Researcher: The surface in question is a largely helical face of an archaeal DNA-binding protein, with adjoining loops and a mix of hydrophobic and charged side chains. The binder is a 90-residue minibinder.

Target: MERVRLLKTRALNAYERVLDALEAGDYDWAIFLLEQAFQLLIKYILALKLGYFPRVHSISRLLEEAEEVSNEFPDFLARYRNQIAVLEDAYIASRYYPRRYREEDVRDKLEIFKELLELVERHEE

Starting binder: MTKEQKQKMINSFIEFSFFIEDLFEGVDPKESREYIKKHGSKKYFKEQKEILKKEGLSPGQASLFDYLADNPEYEEDVLKYLDKLEKEQQ

In silico complex, binder last:
Amino acid sequence: MERVRLLKTRALNAYERVLDALEAGDYDWAIFLLEQAFQLLIKYILALKLGYFPRVHSISRLLEEAEEVSNEFPDFLARYRNQIAVLEDAYIASRYYPRRYREEDVRDKLEIFKELLELVERHEE
Amino acid sequence: MTKEQKQKMINSFIEFSFFIEDLFEGVDPKESREYIKKHGSKKYFKEQKEILKKEGLSPGQASLFDYLADNPEYEEDVLKYLDKLEKEQQ
Repeated sequence: MERVRLLKTRALNAYERVLDALEAGDYDWAIFLLEQAFQLLIKYILALKLGYFPRVHSISRLLEEAEEVSNEFPDFLARYRNQIAVLEDAYIASRYYPRRYREEDVRDKLEIFKELLELVERHEE
Repeated sequence: MTKEQKQKMINSFIEFSFFIEDLFEGVDPKESREYIKKHGSKKYFKEQKEILKKEGLSPGQASLFDYLADNPEYEEDVLKYLDKLEKEQQ
């Protein structure tokens, strides 16, 4: 089996865990998992189309590299730069600090993820 | 969060931590298991975090390694996952 296909599978598994975390009211965990889903999905399309992905984990850097696949990826970055910056700053919440995120913060970024998924799937061919 | 939900989340954290290591360096489950048995998972994950930070580990990913290092009660779960990973490579 292709290691490339595993990247997409893990991105979608992370997405499913975001939905579980959202239902449990664990929004900081949901944002962390969503950052992972974004990262893996972009790495998937890079590996699929270019045969490699860079050894970085920044969503912004990965979307910039994906220009080689399509200008739609840096356009996606430009459209959602502030939301992506929030994802890039995500971390597993310390039990010593108040929760940083609310339900709508998670749901807004879930919609952006679905848009990225559609973009990626258009370019799988 | 139920105990079952928490266990699923912890299993996902362990899986993601080794997936991240594999992306940068590759994972030898035998070596990792022997290191953890000898030195503990706290030391393992703290050292892996520092190595991977040099490769561009995100703040969120770094916090994953910190979490696993700071919660050594999951060491048995880590070792069980490494057994599974070793079998998958055969």

Modeller: Nothing here comes from an assay; all structures and effects on binding are computed. Each mutant is compared with the baseline, the best design so far. The starting binder has no reliable position on the target.

Researcher: Take F13D, in the binder's first helix, where F13 has no defined partner. Is this mutant predicted to bind more weakly or more strongly?

Modeller: More weakly, most likely, so the baseline stands. Trading a ring for a small acid leaves the placement uncertain, and no contact explains the loss.

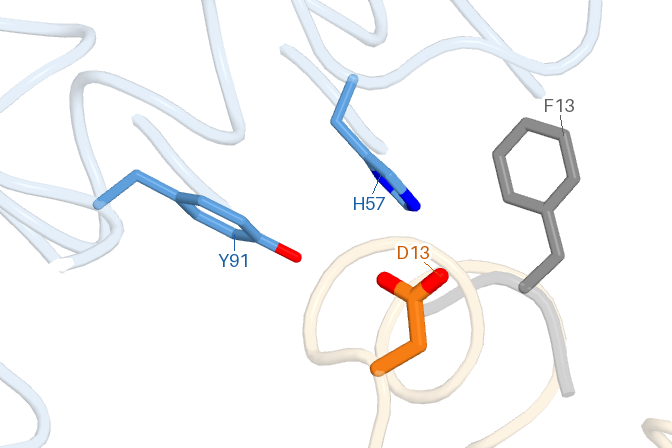
F13D near target H57 and Y91, with the old binder laid onto the new pose, the old side chain gray, the new one orange and target residues blue. Throughout, dashed lines are the polar contacts of just the one model drawn; only those that persist from model to model count as bonds in the text.

Researcher: Binder F16, in the same helix, also lacks a defined partner. Does F16L make the modelled binder less sticky?

Modeller: Yes, less sticky, and it is dropped. Leucine offers less hydrophobic surface, but without a settled pose that explanation is a guess.

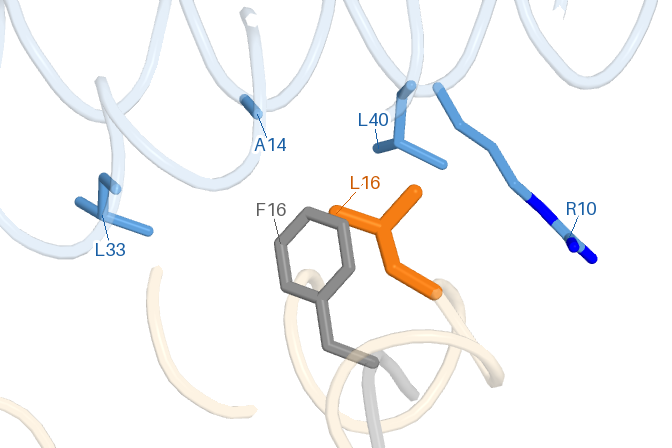
F16L with target R10, A14, L33 and L40.

Researcher: A turn further on, binder F19 is likewise unplaced. Is predicted binding with F19E increased, decreased or unchanged?

Modeller: Increased, and this becomes the baseline. A definite pose appears, with E19 lying against target R10. An acid plausibly suits that positive neighbour, although no salt bridge is evident.

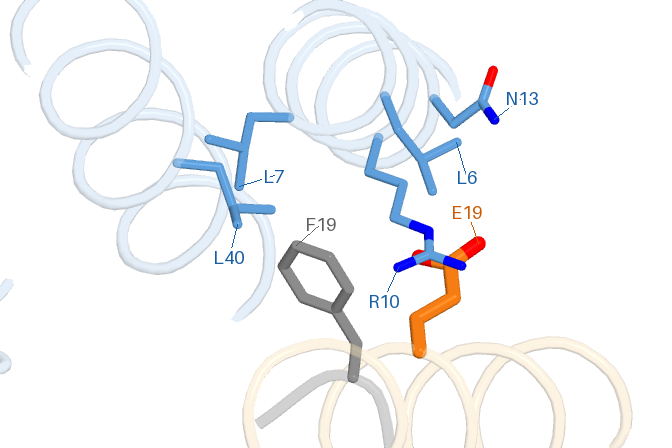
F19E with target L6, L7, R10, N13 and L40.

Researcher: Now F13R with E19Q. Binder F13 rests on target W29 and I92, and E19 on target R10. Weaker or stronger?

Modeller: Much weaker, most likely, so neither stays. The pose becomes uncertain. Adding charge at a hydrophobic contact or removing it beside an arginine could each be responsible.

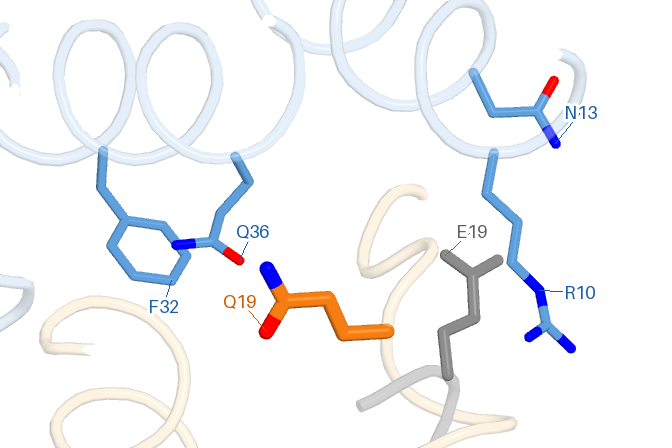
E19Q laid onto the earlier pose, with target R10, N13, F32 and Q36.

Researcher: Consider Q5N with F13V. Binder Q5, early in the first helix, touches target A24, while F13 meets target W29 and I92. Is the mutant less sticky?

Modeller: No, it is predicted to be about equally sticky, and the baseline stays. N5 still reaches A24, and V13 keeps W29 but loses I92. Binder M9 and L64 gain contact with W29, perhaps compensating for the smaller side chain.

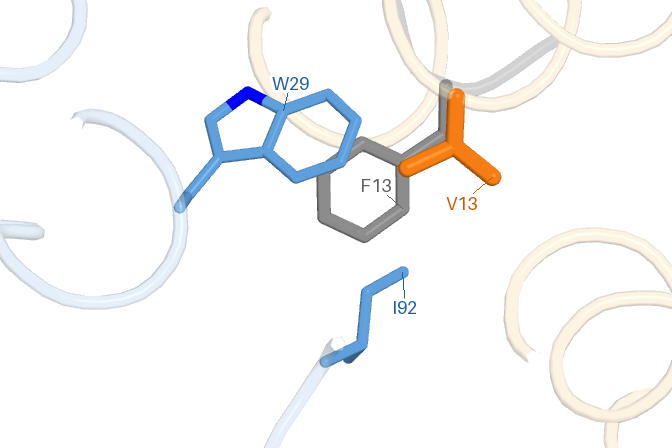
F13V with target W29 and I92.

Researcher: What about F13L with E55H? Binder F13 sits on target W29 and I92, and E55, in the binder's third helix, forms a salt bridge with target R55. How do you classify the effect?

Modeller: Predicted binding is greatly decreased, and both are discarded. The binder loses its clear placement. Histidine cannot supply the negative charge for that bridge, but the leucine may share the blame.

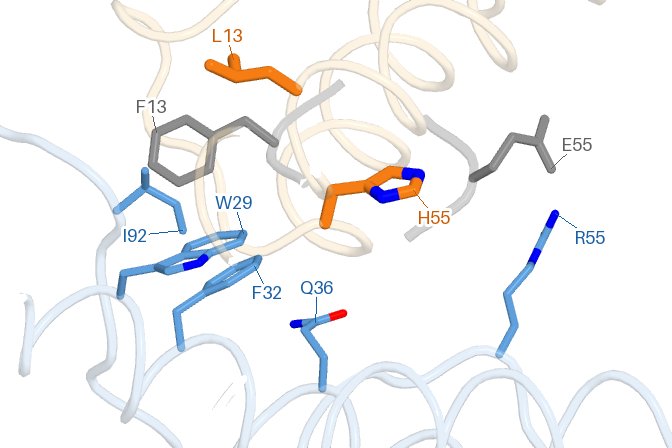
F13L and E55H laid onto the earlier pose, with target W29, F32, Q36, R55 and I92.

Researcher: Binder P59, at the start of the fourth helix, leans on target H57. Would P59K bind more weakly or more strongly?

Modeller: More strongly, most likely, and it joins F19E in the baseline. K59 forms a salt bridge with target D89 and lies against target Y91. Lysine seems to suit both, with a charged tip for the acid and a hydrocarbon stem for the ring. Binder M9 also gains target W29, and binder E15 hydrogen-bonds to target N13.

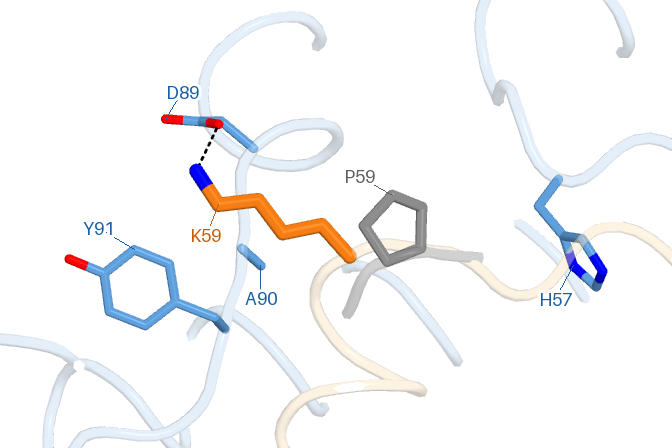
P59K with target H57, D89, A90 and Y91.

Researcher: Suppose F13R comes alone, replacing the ring that covers target W29 and I92. Does the binder become less sticky?

Modeller: Yes, far less in the prediction, so it is not kept. No dependable pose remains. In this baseline, arginine apparently cannot stand in for the hydrophobic contact.

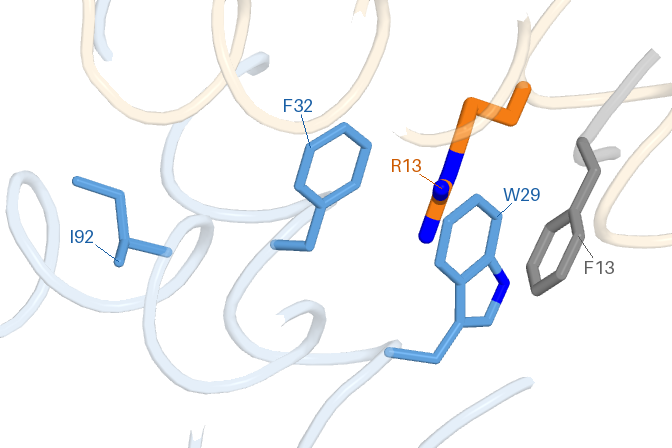
F13R with target W29, F32 and I92.

Researcher: Take E15N with L64A. Binder E15 hydrogen-bonds to target N13, and L64, in the fourth helix, nestles against target F32 and I92. Increased, decreased or unchanged?

Modeller: Sharply decreased, by prediction, and the baseline holds. The placement is lost. Alanine could leave a hydrophobic gap and asparagine could miss the hydrogen bond, but the effects cannot be separated.

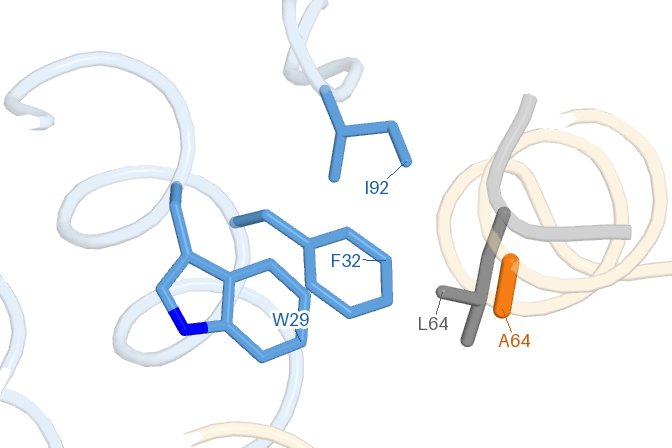
L64A laid onto the earlier pose, with target W29, F32 and I92.

Researcher: Binder Q5 touches target A24. Is Q5K weaker or stronger?

Modeller: Much weaker, most likely, so Q5 stays. K5 keeps A24 and adds a hydrogen bond to its backbone. Binder S12 gains target W29, while binder E15 loses its bond to target N13. These small shifts hardly explain so large a drop.

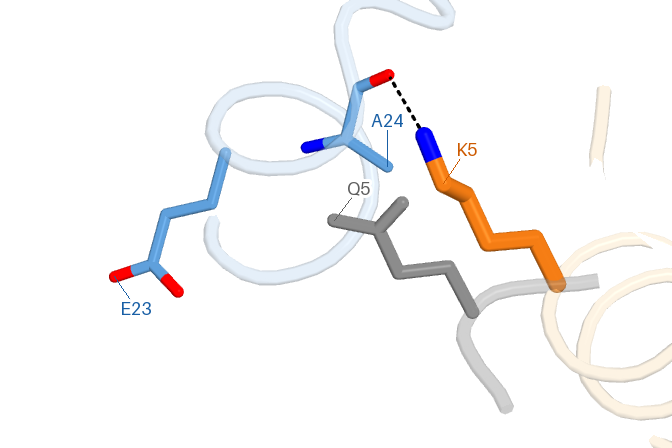
Q5K with target E23 and A24.

Researcher: M1, at the binder's loop-like tip, only grazes target A24. Is M1A less sticky?

Modeller: Yes, much less in the model, and it is set aside. The pose turns uncertain, which the loss of such a light contact does not account for.

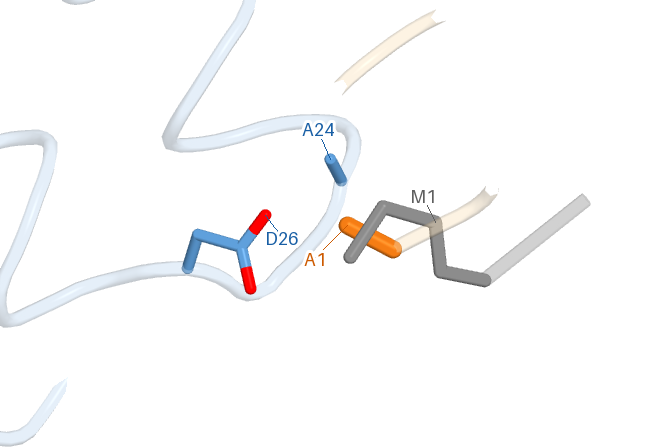
M1A with target A24 and D26.

Researcher: Binder D70, in the fourth helix, brushes target R95 and Y96. How would you classify D70S?

Modeller: Predicted binding is decreased, so D70 remains. S70 has no lasting partner, and binder Y67 loses target I92. The acid may help hold this end of the helix near the arginine.

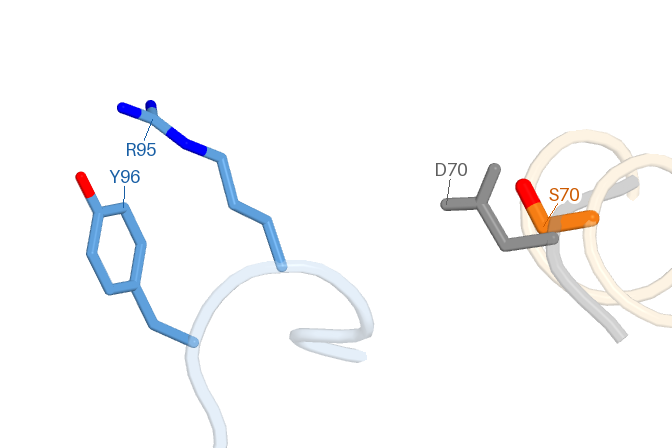
D70S with target R95 and Y96.

Researcher: Binder D66, a turn earlier, makes no consistent target contact. Is D66E weaker or stronger?

Modeller: Weaker, most likely, and it is not adopted. E66 finds no partner either. Binder S12 gains target W29 and binder Y67 gains target S94, but binder Q5, M9 and E15 lose target A24, W29 and N13, respectively. The effect looks indirect, perhaps a shift in how the binder sits.

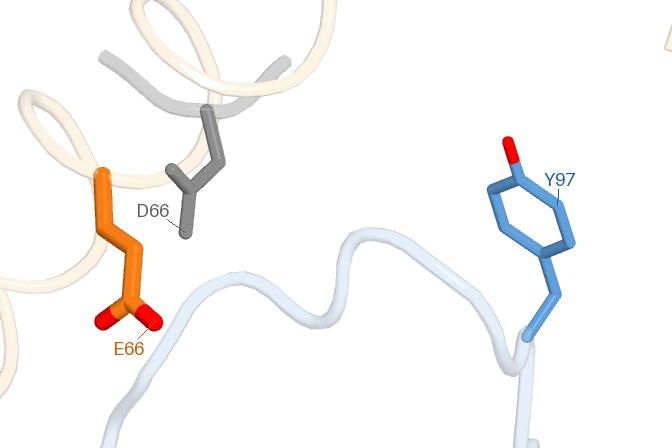
D66E with target Y97.

Researcher: Pair F13R with S63N. Binder F13 covers target W29 and I92. S63, in the binder's fourth helix, touches target Y91 and I92 and hydrogen-bonds to the I92 backbone. Less sticky?

Modeller: Yes, far less by prediction, and both are dropped. There is no trustworthy pose. F13R alone does the same, so this says little about asparagine.

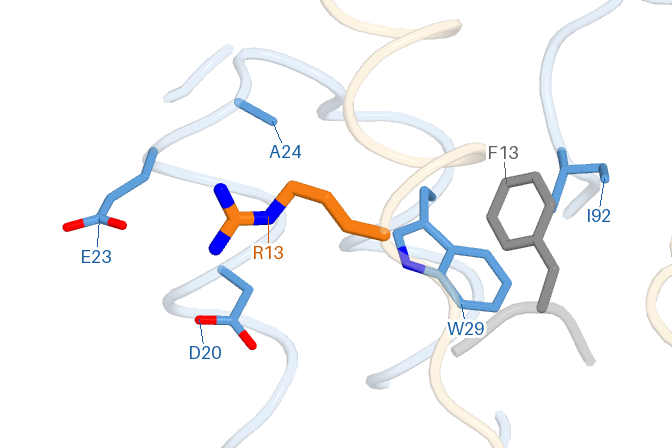
F13R laid onto the earlier pose, with target D20, E23, A24, W29 and I92.

Researcher: Pair F13R with F24S. Binder F13 covers target W29 and I92, and F24, late in the first helix, just skims target R55. Increased, decreased or unchanged?

Modeller: Greatly increased in the prediction, and both enter the baseline. R13 forms a salt bridge with target D26 while lying against target W29, and S24 has no regular partner. Binder K8 gains a salt bridge with target D20, and binder M9 moves from W29 to D20. Binder E15 loses target N13, and binder F16 loses target R17.

Since F13R alone fares badly on the same baseline, F24S makes the difference here. Removing its ring may let the helix settle where arginine can reach the acid. What F24S does alone is unknown.

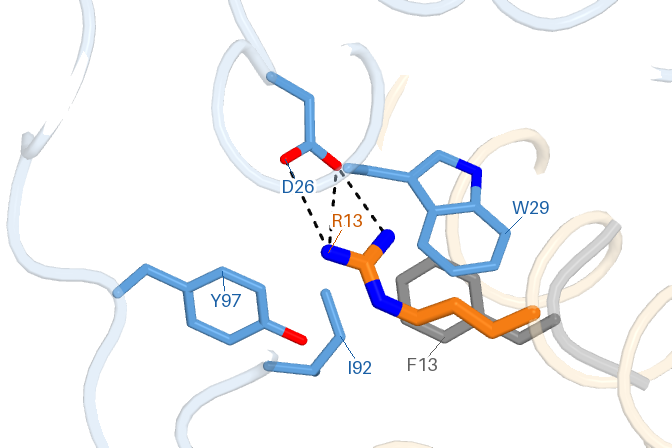
F13R with target D26, W29, I92 and Y97.

Researcher: Binder M1 now rests on target A24 and D26. Would M1K be weaker or stronger?

Modeller: Much weaker, most likely, so M1 stays. Despite the nearby acid, the pose is no longer secure. With alanine also costly earlier, methionine's long, uncharged side chain may be what matters.

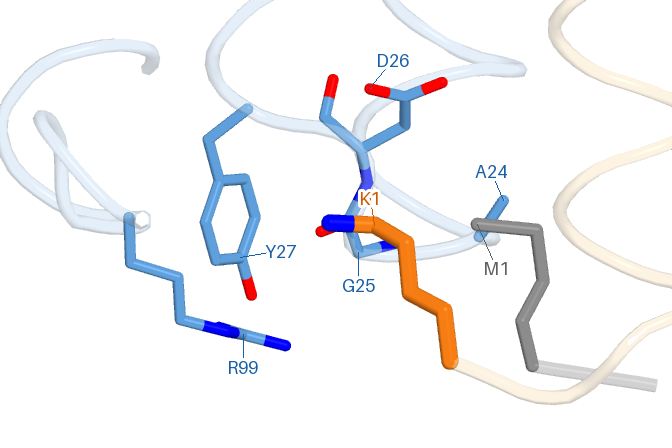
M1K laid onto the earlier pose, with target A24, G25, D26, Y27 and R99.

Researcher: Binder S12, in the first helix, touches target W29 and hydrogen-bonds to it. Is S12V less sticky?

Modeller: Yes, the model makes it less sticky, and it is not kept. V12 touches target R17 and W29 but has no hydroxyl for the bond. Binder E15 regains target N13, but binder M9 loses target D26 and binder F16 loses target W29 and F32. The branched side chain may crowd this patch.

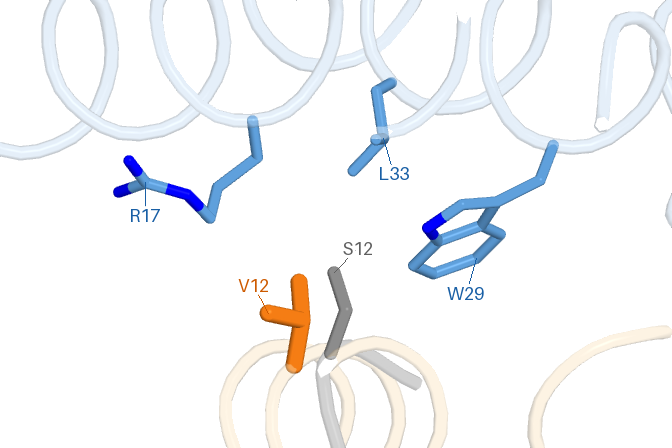
S12V with target R17, W29 and L33.

Researcher: Which design comes out best overall?

Modeller: The one carrying F13R, F19E, F24S and P59K. It has a confidently modelled interface and is predicted to bind far better than the start, though real binding is unknown.

Final binder: MTKEQKQKMINSRIEFSFEIEDLSEGVDPKESREYIKKHGSKKYFKEQKEILKKEGLSKGQASLFDYLADNPEYEEDVLKYLDKLEKEQQ

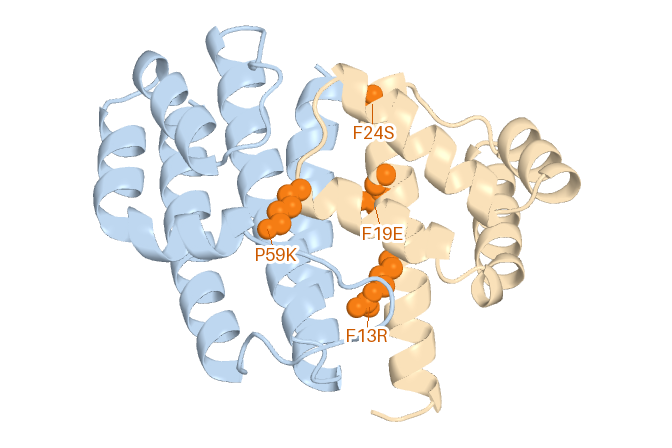
The whole final complex, with the target pale blue, the binder pale orange and side chains that differ from the start as orange spheres.

Researcher: What does this target want from a binder?

Modeller: The predictions favor a hydrophobic centre ringed by matched charges. Binder F16 covers target W29, F32, L33 and Q36, with binder L64 also against W29 and F32 and binder Y67 against target I92. Small polar side chains fit alongside: binder S12 hydrogen-bonds to W29, and binder S63 to the I92 backbone.

Around this centre, positive binder residues K8, R13 and K59 meet target D20, D26 and D89, while acidic binder E19 and D22 face target R10. At the binder's tip, the predictions favor keeping M1 and Q5 against target A24. Several of these contacts, including those of K8 and D22, are supported only by the modelled structure.

The predictions argue against lysine at binder positions 1 and 5, alanine at 1, leucine at 16, valine at 12, and the peripheral replacements D66E and D70S. Above all, they favor arginine at binder position 13 only together with the small serine at 24.